The target is a crossover junction endodeoxyribonuclease RusA superfamily protein from Mycobacteriales.

Target sequence: MTSHIVTTPWTKPPLSLNDRHHWRAKAHITADIRHTTAVLAKHSRVPTGAAHATVTLHYRPRDNRRRDADNLLATAKACFDGLIDHGLVTDDTPDLMTKAMPVIHPAVRGAAGELWLEITTTEGAQA

Starting nanobody, numbered sequentially along the chain: EVQLVESGGGLVQPGGSLRLSCAASGFPFEIYSMSWVRQAPGKGLEWVADISALRGIPYYVDSVKGRFTISRDNAKKSLYLQMNSLRAEDTAVYYCARVKFAFTGEGHIDHRGQGTLVTVSS

Here is the predicted structure of the unmutated complex.
């Protein structure tokens, strides 16, 4: 069992369930998240061909205003698809990939927001 | 390690032009937004121009609109600032900066280069 942490270039989720102005742009944002995640996985030497992987999107916001983890699901889905594009697992079936509920962390005063992916793999992984 | 190396600064007369370059290495350049920021003598850091990740959408501070053009070449991992119609108030050290964004207009610099001096003087 091996863990990888992949820091993203974002300070908050690029997609939100509450974004009502995004109807024309939503597909582009989703594709950009997916592509970015695949590039990050390659650069960070995230393994390919893992027997199983658990993936968690983590968010530390810049303030402690109330947030619901469900609002991260669109971003998380695009990230998971990017990891599948990278080849982390051969398919996104539950047997191969566990898509954990996103985690929201307390803010750190004076710090910008941060998103990262936690990836835990078992047996057969190659970087 | 992340490296950003600026070049192209120098001494130029008012109304002149300069082109700044920034060579980036150690990170996947195309997925980061990038900026030029500047610091005039005795002053704080000022945002000059941003260019978004992937799509390359530029943003400028009002004082340089129409005179400066930010661009990027993702294949060469390079960032550029074309500066035309230079004025004395453009005199500053110019820094290439890597930026983390949530949305348009909100950025956090996580790395910058050593800077290149631009002097606009008669």
């Amino acid at each position: 069992m091996t863990s990888h942490i992949v820091t993203t270039p974002w300070t908050k989720p690029p997609l939100s369930l509450n974004d009502r102005h995004h109807w024309r742009a939503k597909a582009h944002i989703t594709a950009d998240i997916r592509h970015t995640t695949a590039v990050l996985a390659k650069h960070s030497r995230v393994p390919t061909g893992a027997a199983h992987a658990t993936v968690t999107l983590h968010y530390r916001p810049r303030d402690n205003r109330r947030r619901d983890a469900d609002n991260l699901l669109a971003t998380a889905k695009a990230c998971f698809d990017g990891l599948i594009d990278h080849g982390l697992v051969t398919d996104d079936t539950p047997d191969l990939m566990t898509k954990a509920m996103p985690v929201i962390h307390p803010a750190v005063r004076g710090a910008a927001g941060e998103l990262w992916l936690e990836i835990t793999t078992t047996e057969g992984a190659q970087a | 390690e992340v490296q950003l190396v600026e070049s192209g600064g120098g001494l130029v007369q008012p109304g002149g032009s300069l082109r700044l370059s920034c060579a980036a290495s150690g990170f996947p350049f195309e997925i980061y937004s990038m900026s030029w920021v500047r610091q005039a003598p005795g002053k704080g850091l000022e945002w000059v121009a941003d260019i978004s990740a992937l799509r390359g959408i530029p943003y400028y501070v009002d004082s340089v609109k129409g005179r400066f053009t930010i661009s990027r070449d993702n294949a060469k991992k390079s960032l550029y600032l074309q500066m035309n119609s230079l004025r004395a108030e453009d005199t500053a050290v110019y820094y290439c900066a890597r930026v983390k964004f949530a949305f348009t207009g909100e950025g956090h610099i996580d790395h910058r280069g050593q800077g290149t001096l631009v002097t606009v003087s008669s």

All structures and binding outcomes described here are computed predictions, not measurements.

## Variant 1: L54K, R55Y and K100H

Three binder residues change together. In CDR2, Leu54 lies against target Asp32 and His35, while Arg55 forms a salt bridge with that aspartate, rests on target His28 and hydrogen-bonds to its backbone. In CDR3, Lys100 touches target Pro9 and hydrogen-bonds to the backbone of Thr8 beside it.

The triple mutant is predicted to bind far less avidly than the starting design, which remains the parent sequence, the best design so far. No reliable binding pose emerges, and the loss cannot be apportioned from this variant alone.

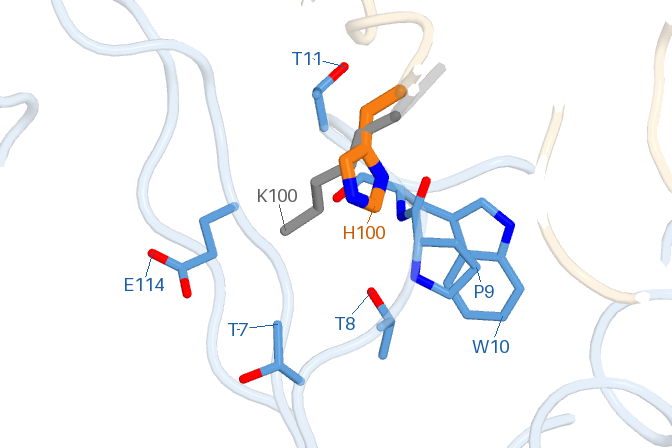
K100H laid onto the parent's pose near target Thr8, Pro9 and Glu114, with the old side chain gray, the new one orange and target residues blue. Only one of the repeated predictions is pictured each time, with dashes for its possible hydrogen bonds; the text counts only contacts that most of the models share.

## Variant 2: F103Y

Binder Phe103, in CDR3, rests on target Pro14, and the substitution adds a hydroxyl to its ring. By the model's reckoning, the variant is a stronger binder than the parent sequence, and F103Y is carried forward. Tyr103 makes no persistent contact with the target at this stage, so the contacts do not explain the gain.

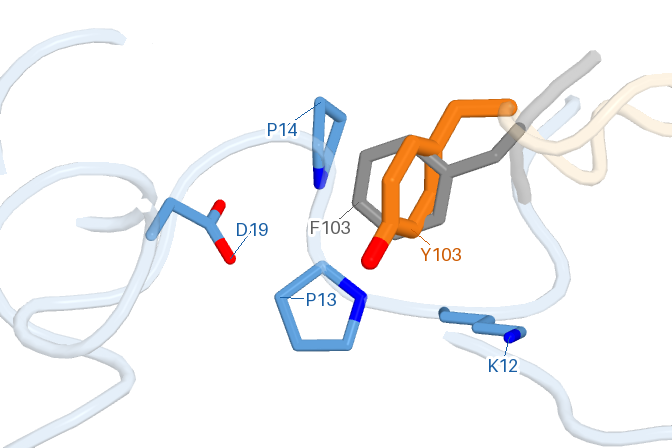
F103Y beside target Lys12, Pro13, Pro14 and Asp19.

## Variant 3: R55G

Glycine removes the side chain with which binder Arg55 reaches His28 and Asp32 on the target helix. Predicted affinity is severely compromised, and arginine stays. The model cannot place the variant with confidence. A likely cause is the loss of the salt bridge and neighboring contacts, perhaps compounded by the flexibility that glycine brings to a loop.

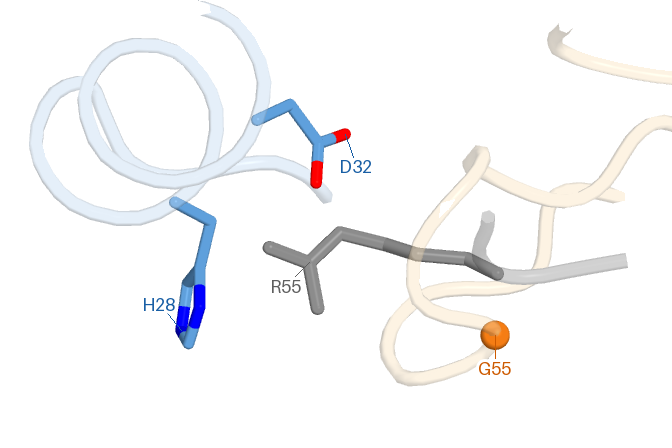
R55G with target His28 and Asp32.

## Variant 4: L54R

Binder Leu54, which leans on target Asp32 and His35, becomes a longer, positively charged arginine. Modelled binding deteriorates relative to the parent sequence, so leucine is retained. No dependable pose is found. Although a nearby aspartate might seem to invite a cation, a salt bridge needs suitable geometry, and this site may be better served by compact nonpolar packing.

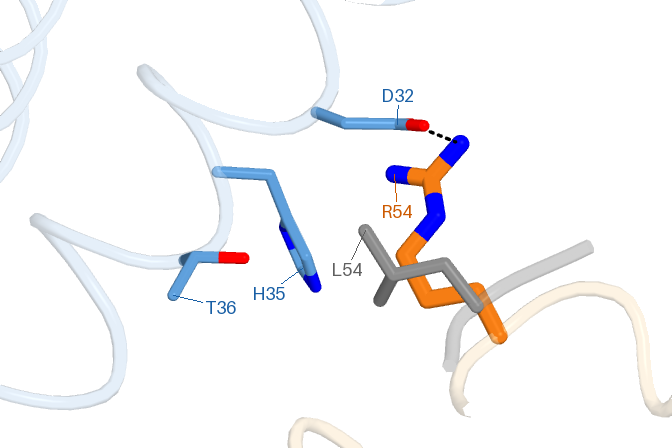
L54R with target Asp32, His35 and Thr36.

## Variant 5: Y32L

In CDR1, binder Tyr32 lies against target Pro9, and leucine replaces its flat ring with a branched aliphatic group. The computed verdict is a large loss, and the substitution is dropped. The bound arrangement is uncertain. Aromatic faces associate well with proline rings, an interaction that leucine probably cannot reproduce through hydrophobicity alone.

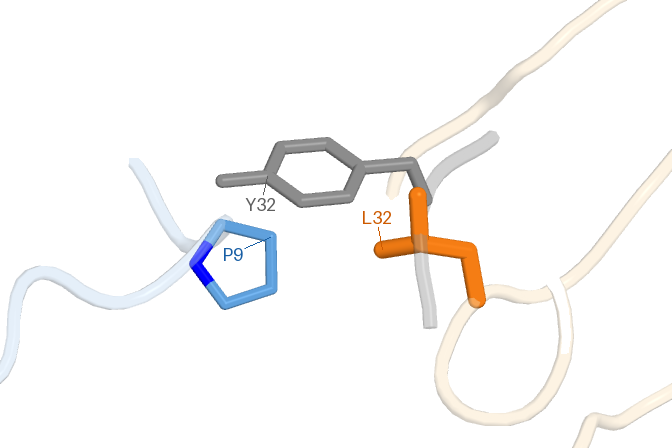
Y32L beside target Pro9.

## Variant 6: P28E

Binder Pro28, which touches Val39 and His43 on the target helix, becomes glutamate. The mutant is expected to bind much less avidly than the parent sequence, which keeps its proline. The model settles on no convincing complex. Proline may both restrain CDR1 and supply a small nonpolar contact, and a flexible, charged side chain is poorly suited to either role.

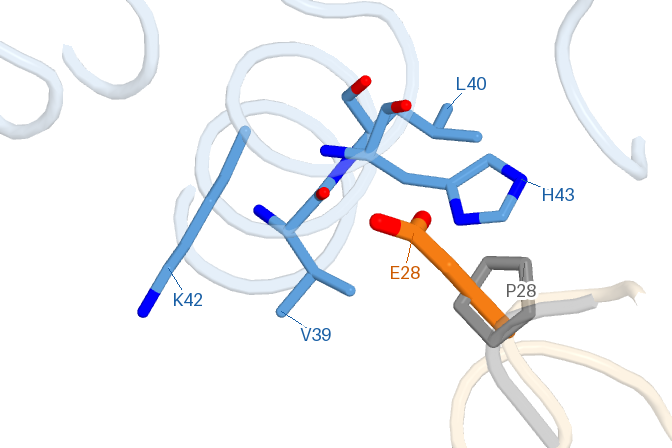
P28E laid onto the parent's pose near target Val39, Leu40, Lys42 and His43.

## Variant 7: L54K

Lysine, this time alone, replaces binder Leu54 against target Asp32 and His35. The model rates the variant a far weaker binder than the parent sequence, and leucine again stays. There is no trustworthy pose to inspect. Both cations tried here are unfavorable, plausibly because of the cost of partly burying a charge. L54K could be enough to account for the loss in variant 1, though this does not show that its companions were harmless.

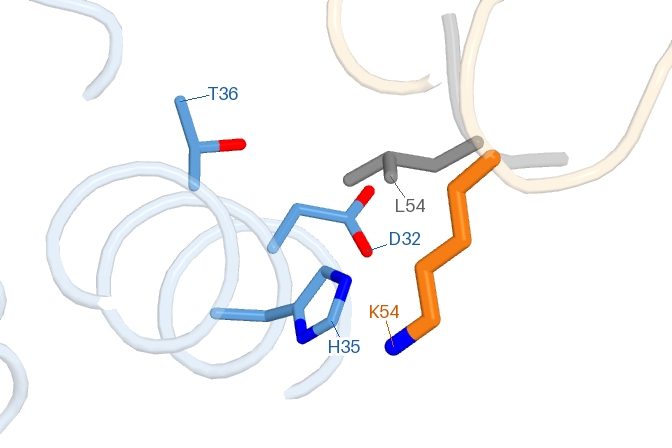
L54K with target Asp32, His35 and Thr36.

## Variant 8: F101R

Binder Phe101, in CDR3, forms main-chain hydrogen bonds with the backbone of target Pro9 and Thr11. With arginine in its place, predicted affinity is improved, and F101R joins F103Y in the parent sequence.

The backbone pairing persists, and the new contacts appear elsewhere: binder Arg55 gains a hydrogen bond to target His28, and binder Tyr103 settles against target Asp32. The benefit may therefore be indirect, arising from a small change in how the loops sit.

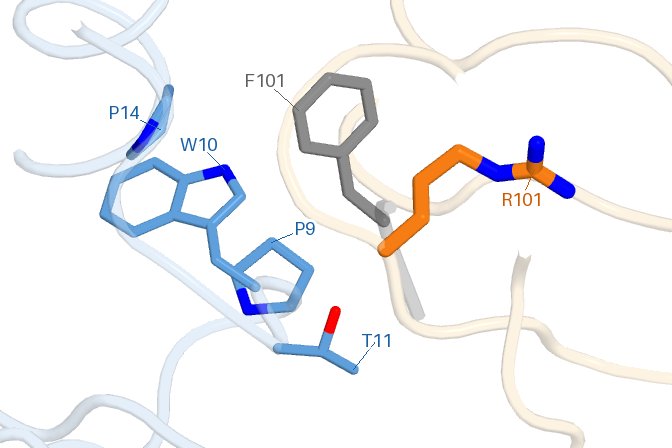
F101R with target Pro9, Trp10, Thr11 and Pro14.

## Variant 9: P28H, E30N and I31Y

All three substitutions fall in CDR1. Binder Pro28 touches target Val39 and His43, Glu30 grazes target His35 and Val39, and Ile31 nestles among target Pro9, Thr36, Val39 and Leu40. Computed binding deteriorates sharply, and the parent sequence is kept. The variant has no well-defined pose. Larger rings at positions 28 and 31 may crowd the helix, but the individual effects are not separated.

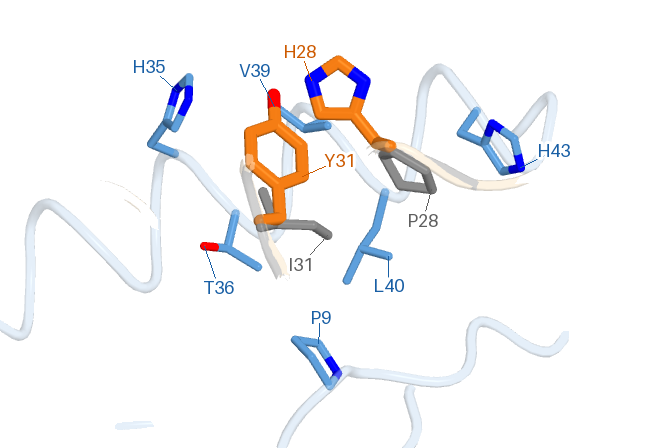
I31Y and P28H laid onto the parent's pose near target Pro9, Thr36, Val39, Leu40 and His43.

## Variant 10: I31W

Tryptophan replaces binder Ile31 in the largely nonpolar patch formed by target Pro9, Thr36, Val39 and Leu40. The predicted result is a heavy loss, so isoleucine remains. The model offers no reliable placement of the binder. The indole is probably too bulky for this space between the target's loop and helix, however well its hydrophobicity matches.

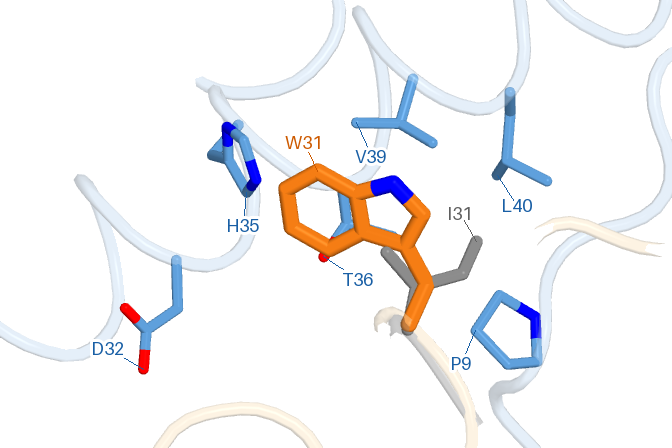
I31W laid onto the parent's pose near target Pro9, Thr36, Val39 and Leu40.

## Variant 11: P28I, R101V and A102K

Binder Pro28 contacts target Val39 and His43. In CDR3, Arg101 pairs with the backbone of target Pro9 and Thr11, while Ala102 makes a main-chain hydrogen bond to target Thr11 and lies against target Lys12. The mutant is predicted to bind far less avidly than the parent sequence and is set aside.

Its pose is unresolved. Losing the proline, placing a β-branched residue in the paired segment and bringing two lysines together could each contribute.

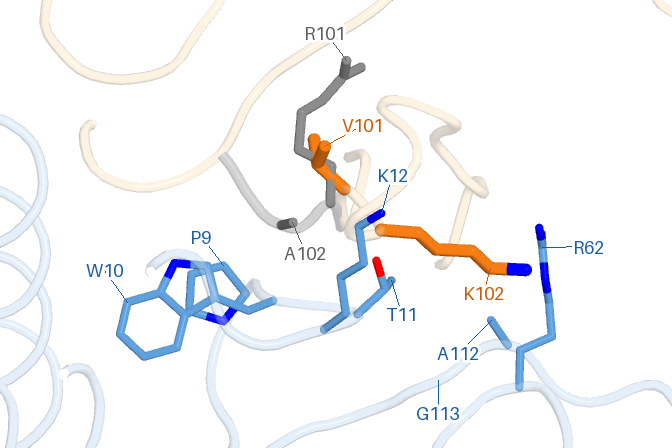
A102K and R101V laid onto the parent's pose near target Pro9, Thr11, Lys12 and Arg62.

## Variant 12: I31L

Binder Ile31, in contact with target Pro9, Thr36, Val39 and Leu40, is exchanged for its isomer. In the model's estimate, the variant is a weaker binder than the parent sequence and is not retained.

Leu31 keeps the helix contacts but no longer reaches target Pro9. Binder Arg55 also loses its hydrogen bond and packing with target His28, and binder Glu106 its salt bridge with target Arg62. Moving the branch point one carbon outward may alter how the whole binder is seated.

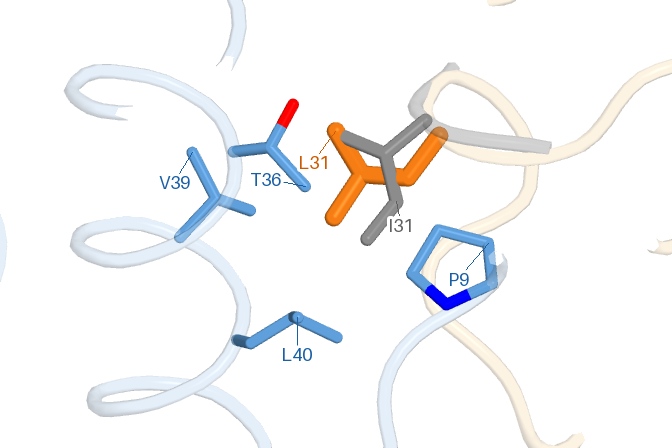
I31L with target Pro9, Thr36, Val39 and Leu40.

## Variant 13: F27Y, P28Y and E30D

In the binder's CDR1, Phe27 brushes target His43, Pro28 rests on target Val39 and His43, and Glu30 lightly touches target His35 and Val39. With all three replaced, expected affinity is greatly reduced, and the parent sequence stands. No credible complex is obtained. Every variant lacking Pro28 has fared badly, which makes P28Y a reasonable suspect, although it is not tested alone.

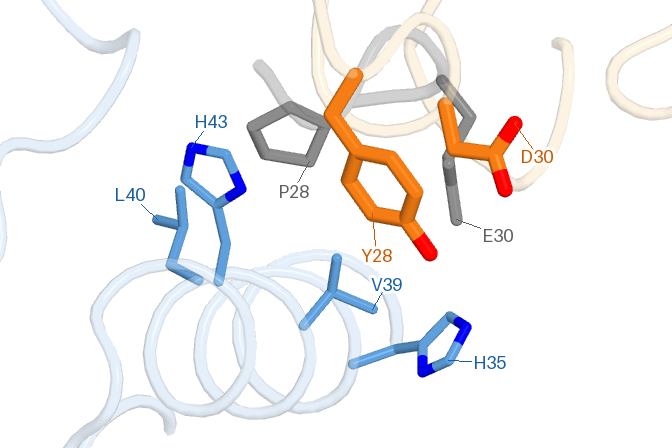
P28Y and E30D with target His35, Val39, Leu40 and His43.

## Variant 14: F27Q

Binder Phe27, in only marginal contact with target His43, becomes a polar glutamine. Predicted binding declines against the parent sequence, and phenylalanine is kept. Gln27 still skims the histidine, but the salt bridge between binder Glu106 and target Arg62 disappears. The local contacts do not explain the decline; the ring may help to support CDR1 from within the nanobody.

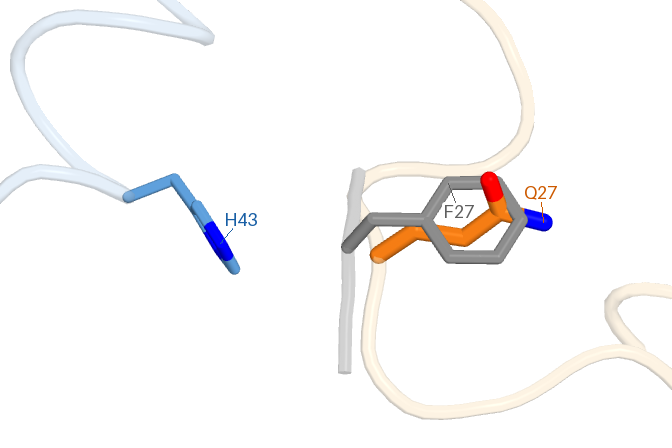
F27Q beside target His43.

## Variant 15: R101L

Leucine replaces binder Arg101, whose main chain bonds to target Pro9 and Thr11. The model's verdict is a large loss, and arginine stays. The pose becomes uncertain, even though leucine has the same backbone groups to offer. Because phenylalanine also supported the pairing, a positive charge cannot be essential to it. The side chain may instead influence which conformation CDR3 adopts.

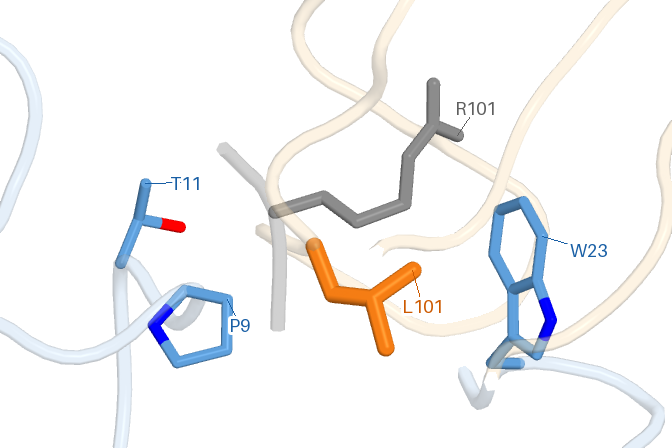
R101L with target Pro9, Thr11 and Trp23.

## Variant 16: I31V, R101K and T104Y

Binder Ile31, set among target Pro9, Thr36, Val39 and Leu40, is shortened by one carbon. Binder Arg101, paired with target Pro9 and Thr11, becomes lysine, and binder Thr104, which has no lasting target contact, becomes tyrosine. The mutant is expected to bind more avidly than the parent sequence, and all three substitutions are carried forward.

Val31 keeps the helix contacts without reaching target Pro9, Lys101 preserves the backbone pairing, and Tyr104 just grazes target Ile29. Binder Arg55 loses its hydrogen bond and packing with target His28, and binder Glu106 its salt bridge with target Arg62, so these appear dispensable. The contacts give no clear reason for the gain, and no single substitution can be credited.

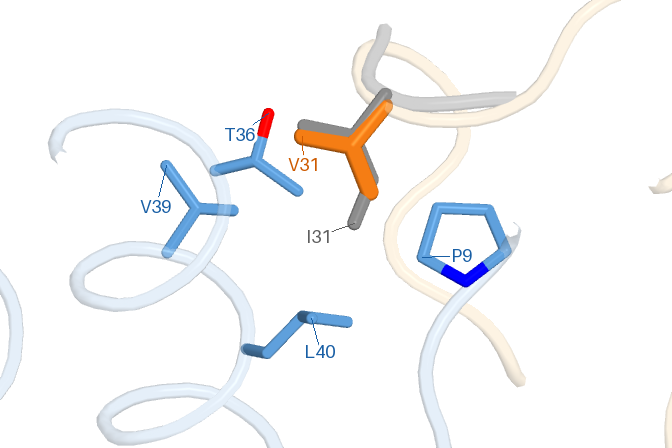
I31V with target Pro9, Thr36, Val39 and Leu40.

## Variant 17: K101R

Binder Lys101, hydrogen-bonded through its backbone to target Pro9 and Thr11, reverts to arginine. By the model's reckoning, the variant is about as good a binder as the parent sequence, which retains lysine. Arginine makes the same bonds. The two long cations seem interchangeable here, suggesting that the preceding gain comes from I31V, T104Y or both.

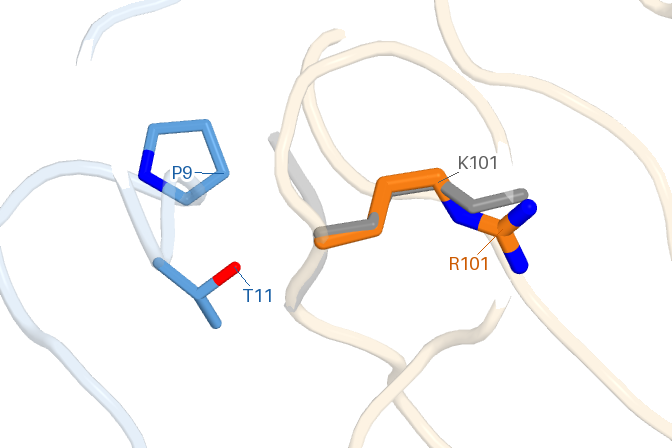
K101R with target Pro9 and Thr11.

## Variant 18: V31L

Leucine replaces binder Val31 against target Thr36, Val39 and Leu40. Computed affinity is strongly compromised, and valine stays. Leu31 touches the same residues, but binder Leu54 loses contact with target His35. Leucine has now fallen short of both isoleucine and valine, each time disturbing CDR2 contacts, which suggests that this site prefers a β-branched shape.

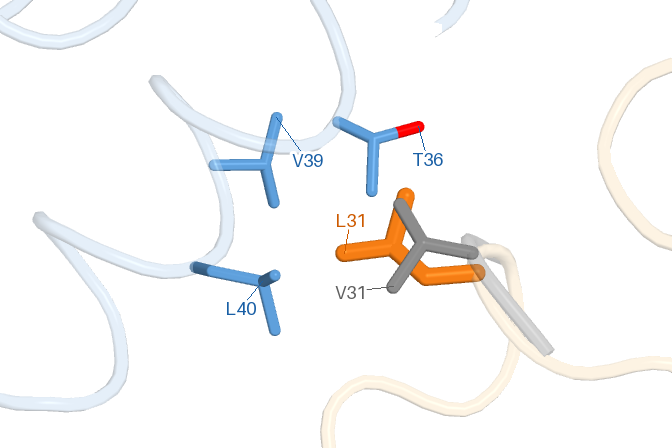
V31L with target Thr36, Val39 and Leu40.

## The resulting design and what the target favors

The best design of the series is variant 16, predicted to bind far better than the start and modelled with a confident interface. It differs from the starting sequence by I31V, F101K, F103Y and T104Y.

Final sequence: EVQLVESGGGLVQPGGSLRLSCAASGFPFEVYSMSWVRQAPGKGLEWVADISALRGIPYYVDSVKGRFTISRDNAKKSLYLQMNSLRAEDTAVYYCARVKKAYYGEGHIDHRGQGTLVTVSS

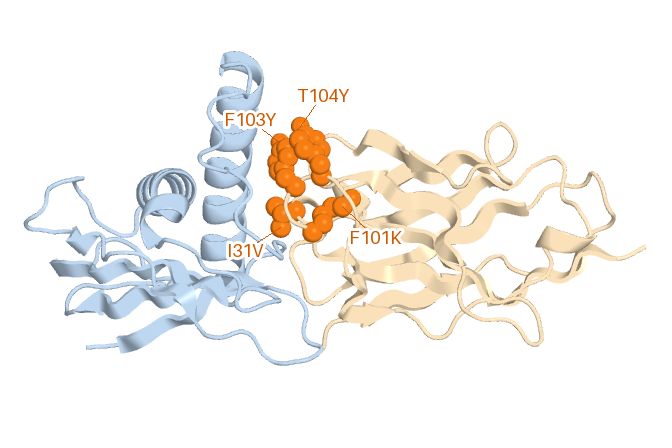
The whole final complex, with the target pale blue, the binder pale orange and the side chains that differ from the start as orange spheres.

Along the target helix, the predictions favor compact nonpolar binder residues: proline at 28 against target His43, a small β-branched side chain at 31 against target Thr36, Val39 and Leu40, and leucine at 54 against target Asp32 and His35. The favored charge partner for that aspartate is binder Arg55. Tyrosine is preferred to phenylalanine at binder position 103, where in the final complex it lies against target Pro14, Ile29 and Asp32 and hydrogen-bonds to the aspartate.

Along the target loop, the predictions favor an aromatic ring at binder position 32 against target Pro9, together with hydrogen bonds from binder residues 100 to 102 to target Thr8, Pro9 and Thr11. Lysine or arginine serves best at 101, although its bonds are made by the main chain.

The binder changes to avoid, by the same predictions, are a cation at 54, leucine or a bulky ring at 31, leucine at 32 or 101, glutamine at 27, and the loss of Pro28 or Arg55. At these positions, a match in charge or hydrophobicity appears to help only when the shape also fits.